# Nanobody variants against a bacterial response regulatory domain-containing protein

The target is a bacterial response regulatory domain-containing protein, possibly a single domain of it.

Target sequence: MKRIIILNEDLETQMRMYLALSTRYKVEIAEDEAMLMRMIRRKKPRLIFLDGEYSGYAREGKSITKTVRKIKKKYNELHVIAVLNSHANKETNSDHVLYHPVNEKDVRDAVQSLLELSPLTF

Starting nanobody, numbered sequentially along the chain: EVQLQASGGGLVQPGGSLRLSCAASGIILSNNFLSWYRQAPGKQREVVATIFSPRSTYYQDSVEGRFTISRDMAKNTVYLQMNSLKPEDTAVYFCNAVRFGATIVEYWGQGTQVTVSS

Computed backbone of the complex, before any changes:
Amino acid sequence: MKRIIILNEDLETQMRMYLALSTRYKVEIAEDEAMLMRMIRRKKPRLIFLDGEYSGYAREGKSITKTVRKIKKKYNELHVIAVLNSHANKETNSDHVLYHPVNEKDVRDAVQSLLELSPLTF
Amino acid sequence: EVQLQASGGGLVQPGGSLRLSCAASGIILSNNFLSWYRQAPGKQREVVATIFSPRSTYYQDSVEGRFTISRDMAKNTVYLQMNSLKPEDTAVYFCNAVRFGATIVEYWGQGTQVTVSS
Repeated sequence: MKRIIILNEDLETQMRMYLALSTRYKVEIAEDEAMLMRMIRRKKPRLIFLDGEYSGYAREGKSITKTVRKIKKKYNELHVIAVLNSHANKETNSDHVLYHPVNEKDVRDAVQSLLELSPLTF
Repeated sequence: EVQLQASGGGLVQPGGSLRLSCAASGIILSNNFLSWYRQAPGKQREVVATIFSPRSTYYQDSVEGRFTISRDMAKNTVYLQMNSLKPEDTAVYFCNAVRFGATIVEYWGQGTQVTVSS
């Protein structure tokens, strides 16, 4: 099964995403950026979710946009979905954007469009 | 050793009710997402309902309004109250627990058969 890693600190969001994806994908949770980066290197996922509410962004003056850019520069084939608050008005340079609160259909559809339904891009 | 023991299945007429129970040992319910899954013959296993807390529940569209998931922390037990049962609810029902963290740990119980027919 294709591997998906979710950077998220909220247990309910983790649950909803796990339920949406775990029947078709190998789903893992990264609770911080250091864990995420180790998991990307070691497990070579096909897709990751980055949550804009990740507390590390507020504490270190980082942004999800800079994080996406950094990851895509090193792992250019890795798909990135950003999950933002509905009040966020910023470009993330991610492959897709979802908004809190997430629902299962939107999560499933976004992943399917990036991993399963795009053969014509080659 | 972690054990999830599902019970309460049986044969019931359409429109009837059943209550499934999943007694847990070796885990703490508050640290786990607790789910009921079902599998009909020739179909993939699908999630029916999930509970993390009294206010954090999920239901598959086909059962919402008819099924209620709950838990009893004192008995370390998860329940699925199934009302207004339909023939399409016929399946083996499984209890599942998931703990998130540095790794995802998942536990499965034995199934209990629910059959809805006249």

Every structure here is predicted, and every judgment about binding is computed from those models rather than measured.

## 1. I104D

With I104D in the nanobody's CDR3, the modelled interface deteriorates relative to the starting design. The original isoleucine rests against target Y18, on a helix, and I29, on a strand. The aspartate variant cannot be placed reliably on the target, plausibly because a small, charged side chain makes a poor cover for this hydrophobic patch.

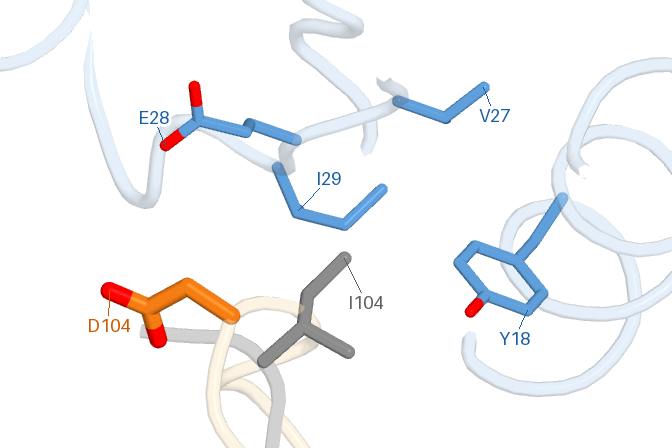
I104D is shown with the old side chain in gray, the new one in orange, and target Y18, V27, E28 and I29 in blue. Dashes in these pictures mark polar contacts in a single prediction; some don't hold up in repeat predictions, and the text doesn't count them.

## 2. F100Y

F100Y, also in CDR3, comes out behind the starting design in the prediction. Binder F100 lies along the target helix against Q14, M15 and Y18. Tyrosine adds only a hydroxyl, yet the model no longer settles on a binding arrangement. The site may have no room or hydrogen-bond partner for that polar tip.

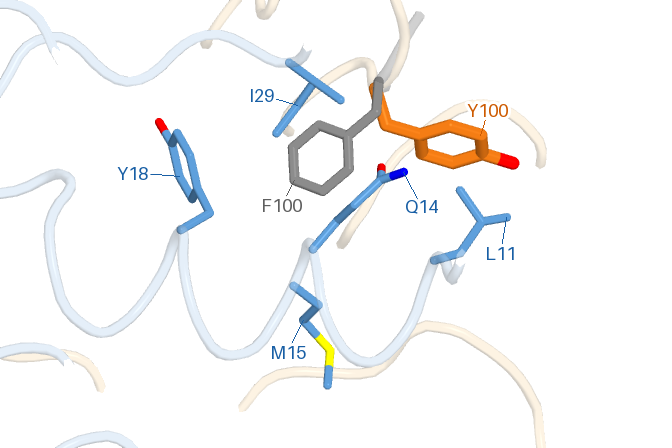
F100Y is shown with target L11, Q14, M15, Y18 and I29.

## 3. F100N

The predicted effect of F100N is negative. The ring that covers target Q14, M15 and Y18 gives way to a short amide, and the nanobody's placement becomes uncertain. Asparagine is smaller than phenylalanine and tyrosine is larger, so polarity is a likelier common cause than size.

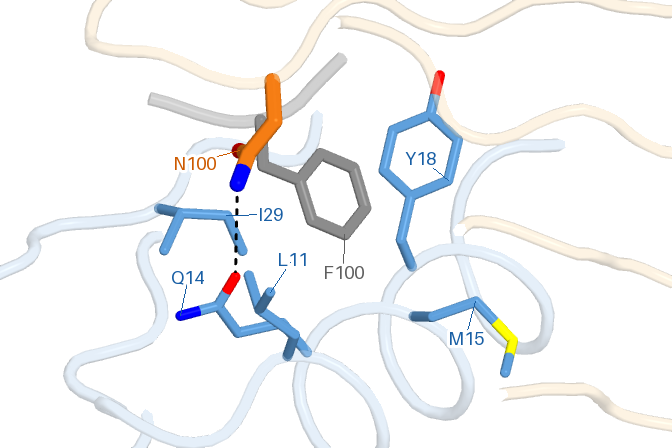
F100N appears beside target L11, Q14, M15, Y18 and I29.

## 4. I104Q

When binder I104 becomes glutamine in I104Q, predicted affinity falls. No dependable complex emerges to show what replaces the packing against target Y18 and I29. Glutamine is neutral, which suggests that both it and aspartate suffer from the loss of hydrophobic surface. The starting design remains the current lead.

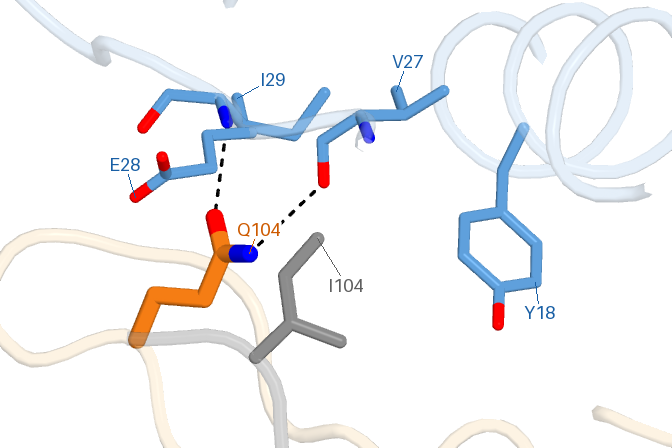
I104Q is drawn with target Y18, V27, E28 and I29.

## 5. F33I and F100W

This variant combines F33I in CDR1 with F100W in CDR3, and predicted affinity decreases. In the current lead, binder F33 touches target L11 and M15, while F100 meets M15 along with Q14 and Y18. Shrinking one side chain and enlarging the other leaves the binding geometry unresolved. Either substitution could be responsible.

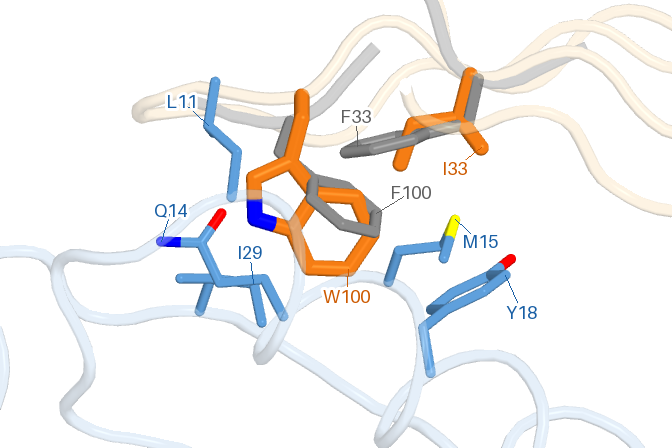
F100W and F33I are shown with target L11, Q14, M15, Y18 and I29, with the variant laid onto the earlier design's pose.

## 6. F33W

F33W alone puts the nanobody behind the current lead in the prediction. Phenylalanine fits against target L11 and M15, whereas the tryptophan variant finds no convincing placement. Both residues are aromatic, so the larger indole may simply be the wrong shape for the space.

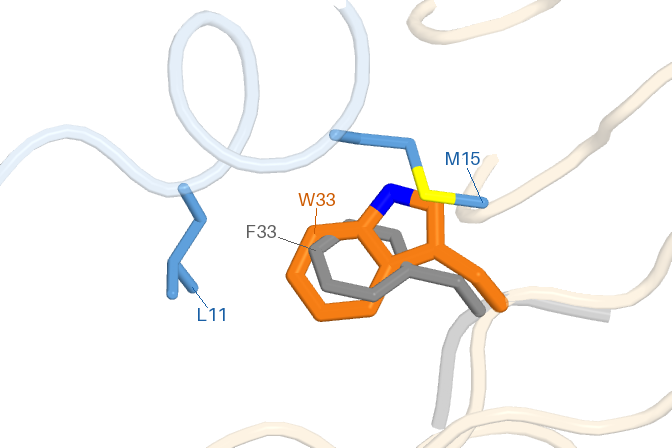
F33W is shown next to target L11 and M15.

## 7. S56Y

With S56Y in CDR2, predicted affinity is essentially unchanged. Binder S56 forms a hydrogen bond with target E12, and tyrosine instead leans against E12 and M15. The added packing may roughly offset the lost bond. The substitution is not carried forward.

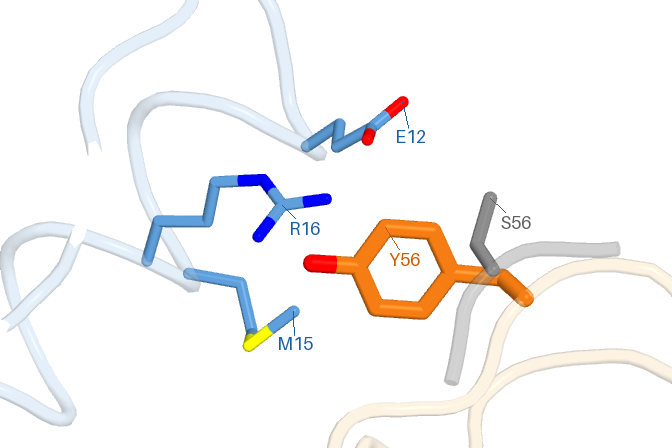
S56Y appears with target E12, M15 and R16.

## 8. F52L and F100L

F52L in CDR2 and F100L in CDR3 are made together, and the modelled interface improves. Binder L52 keeps phenylalanine's contact with target L11. L100 retains Q14 and reaches L11, but leaves M15 and Y18. Meanwhile, binder F33 trades target L11 for Y18 and L19, and binder A102 meets target M35.

The leucines are still nonpolar but are smaller and more flexible, which may let the loops settle better around the helix. Neither can be credited alone. Both are kept, and this variant becomes the current lead.

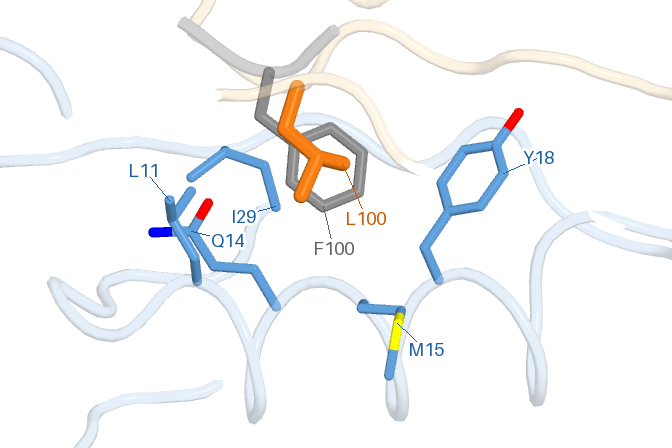
F100L is drawn with target L11, Q14, M15, Y18 and I29.

## 9. S30L and S56Y

Adding S30L in CDR1 and S56Y in CDR2 to the current lead has a negative predicted effect. Binder position 30 makes no lasting target contact as either residue. Y56 again exchanges the hydrogen bond to target E12 for packing, this time without M15, which binder L52 and L100 now touch. S56Y was neutral earlier, but the background has changed, so the loss cannot be assigned to S30L.

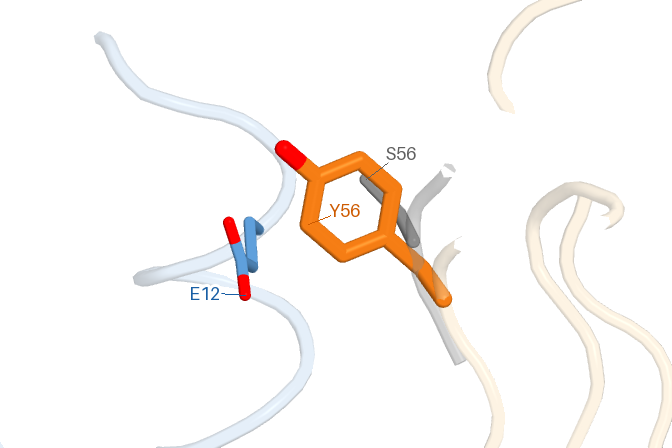
S56Y is shown beside target E12.

## 10. A102P

Predicted affinity rises with A102P in CDR3. Alanine touches target M35, and proline keeps that contact while adding E31 in a nearby target loop. Its ring offers more nonpolar surface and restricts the backbone, and either property could help seat CDR3. The current lead now includes P102.

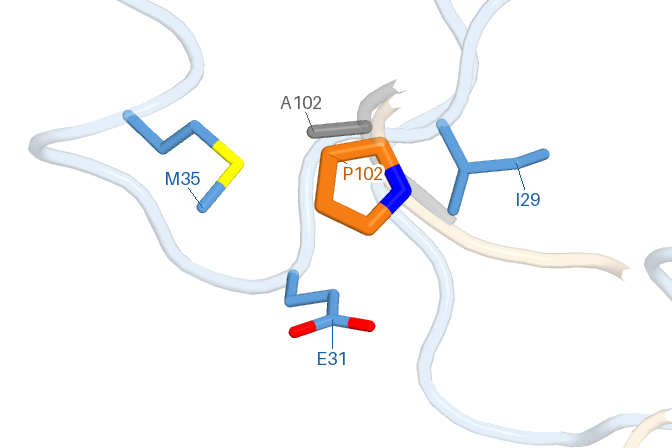
A102P appears with target I29, E31 and M35.

## 11. N32F and L34P

The CDR1 pair N32F and L34P comes out ahead in the prediction. Neither position has a consistent target contact before or after. Between them, however, binder F33 returns to target L11 and leaves Y18 and L19. Binder N31 loses target L11, framework residue V47 gains target L19, and binder L52 gains target R16.

A reshaped CDR1 could account for these shifts, though the contacts do not reveal which substitution matters. Both join the current lead.

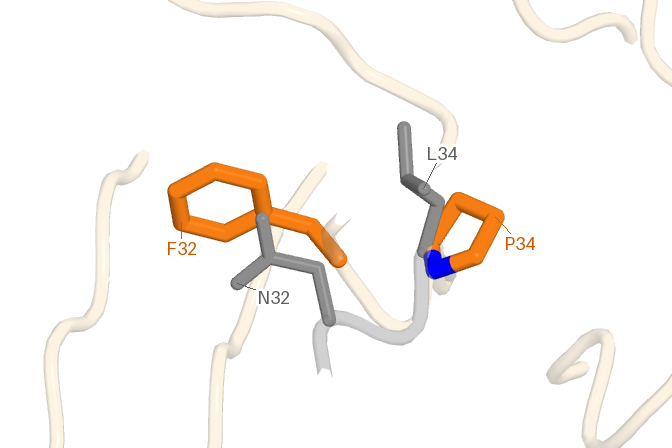
N32F and L34P are shown, with no target residue near enough to be drawn.

## 12. S53R and G101Y

With S53R in CDR2 and G101Y in CDR3, predicted affinity decreases. Binder R53 only grazes target E12, as serine did, and gains no salt bridge. G101 just brushes target I29, while Y101 rests against E31. Neighboring binder P102 loses both E31 and M35, so tyrosine may be displacing it, although the substitutions are not tested separately.

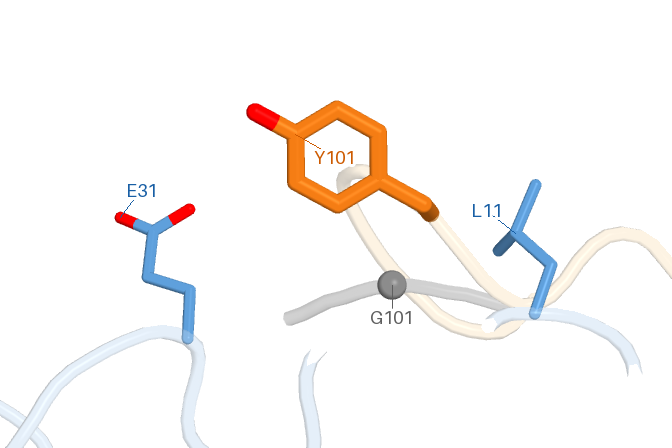
G101Y is drawn with target L11 and E31.

## 13. L100Y

The modelled interface deteriorates sharply with L100Y. In the current lead, binder L100 now covers target Q14, M15 and Y18, just as phenylalanine originally did. Tyrosine once more leaves the model without a trustworthy complex. The same result in a different background strengthens the inference that this site disfavors polar groups.

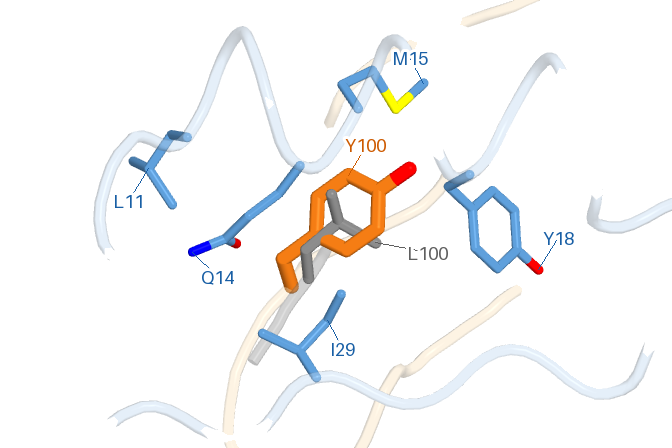
L100Y is shown with target L11, Q14, M15, Y18 and I29.

## 14. L100R

L100R makes predicted affinity fall steeply. Arginine holds none of leucine's contacts with target Q14, M15 and Y18, and binder P102 also loses target M35. Those helix residues offer no negative charge to compensate for burying a guanidinium group, which may explain why this part of CDR3 disengages.

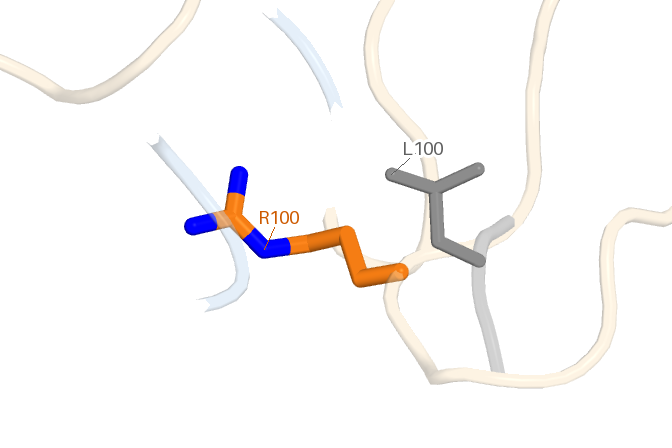
L100R is shown with the old binder laid onto the new pose and no target residue close enough to draw.

## 15. S56N and I104F

S56N in CDR2 together with I104F in CDR3 comes out far behind in the prediction. In the current lead, binder S56 hydrogen-bonds to both target E12 and R16. Asparagine bonds to E12 and presses against it, but loses R16. Binder F104 touches target Y18 as isoleucine does, while P102 loses target M35. The missing bond, crowding of CDR3 by the larger ring, or both may be to blame.

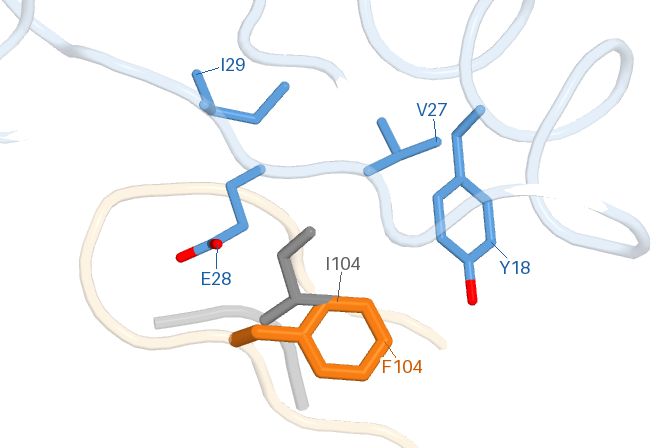
I104F appears beside target Y18, V27, E28 and I29.

## 16. S35D and L52F

Pairing S35D in CDR1 with L52F, which restores the original CDR2 residue, has a negative predicted effect. Binder position 35 only skims target M15 and L19 in either form. F52 keeps leucine's contacts with target E12, M15 and R16 and adds L19, so lost contacts do not explain the result. Placing aspartate's charge near hydrophobic residues could be costly, but phenylalanine may also fit less well.

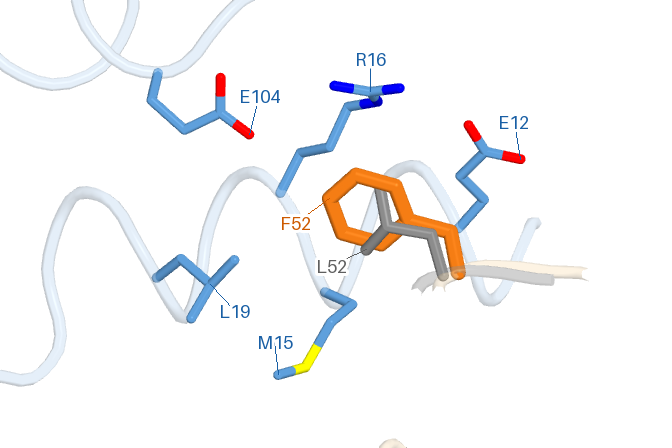
L52F is drawn with target E12, M15, R16, L19 and E104.

## 17. L52E

Predicted affinity falls with L52E. Binder E52 stays against target R16 and forms a salt bridge with it, but gives up leucine's packing on E12 and M15. It also sits near the negative charges of target E12 and E104. Repulsion and lost hydrophobic contact probably outweigh the salt bridge and a new contact between binder L100 and target I29.

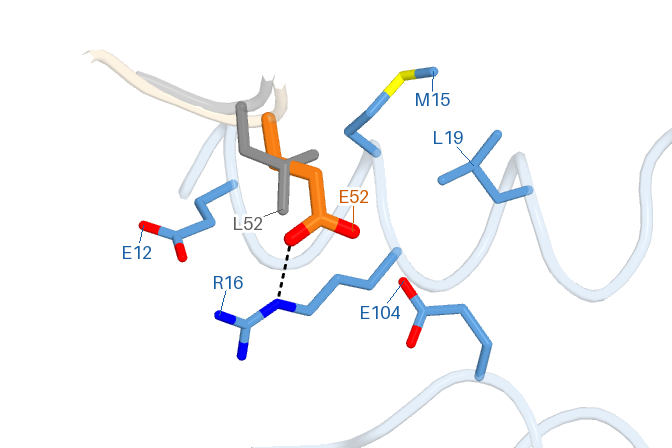
L52E is shown among target E12, M15, R16, L19 and E104.

## 18. T50L and Y58H

With T50L and Y58H, both in CDR2, the modelled interface deteriorates markedly. Binder T50 rests on target L19, whereas L50 meets M15 instead. Binder Y58 lies against target L19 and E104, but the smaller histidine makes only glancing contact with these and R16. Both substitutions reduce the coverage of L19, a plausible cause of the loss, though their shares cannot be separated.

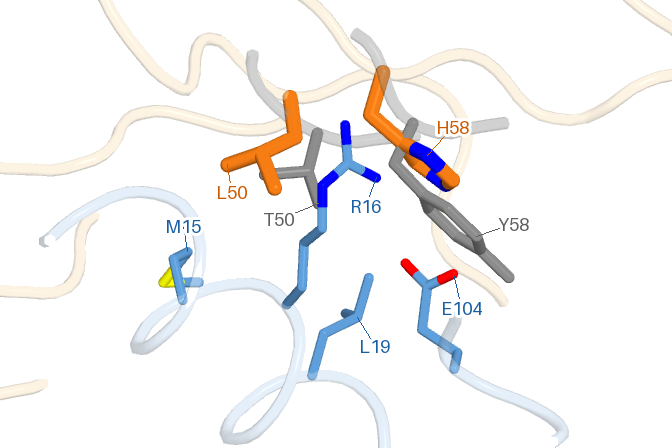
Y58H and T50L appear with target M15, R16, L19 and E104.

## The resulting design

The best design is variant 11, which carries N32F, L34P, F52L, F100L and A102P. It comes out far ahead of the starting nanobody in the prediction, and its interface is modelled with confidence.

Final sequence: EVQLQASGGGLVQPGGSLRLSCAASGIILSNFFPSWYRQAPGKQREVVATILSPRSTYYQDSVEGRFTISRDMAKNTVYLQMNSLKPEDTAVYFCNAVRLGPTIVEYWGQGTQVTVSS

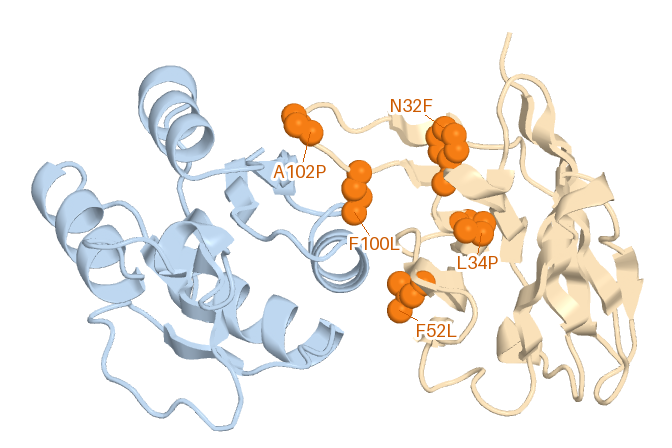
The whole final complex shows the target in pale blue, the binder in pale orange, and side chains that differ from the start as orange spheres.

## What this target wants from a binder

The predictions favor close-fitting, largely nonpolar coverage of the target helix bearing L11, M15, Y18 and L19. Binder F33 covers target L11 and M15, and binder V47, T50 and Y58 gather around target L19, with Y58 also reaching target E104. In CDR3, V98 and L100 both meet target M15 and Y18, and L100 also touches Q14. Binder I104 rests on Y18 as well, and binder E106 hydrogen-bonds to it.

The models prefer leucine or phenylalanine at binder position 100, isoleucine at 104, and phenylalanine over tryptophan at 33. In CDR2 they favor an uncharged, hydrophobic L52 against target E12, M15 and R16, and S56 suits the polar edge by bonding to E12 and R16. Proline at 102 extends the interface to target E31 and M35. Binder F32 and P34 are favored as a pair, apparently through an indirect effect.

The predictions argue against polar or charged side chains at binder positions 100 and 104, and against glutamate at 52, even though it gains a salt bridge. With less certainty, they discourage changes that uncover target L19 or pull binder P102 away from target M35.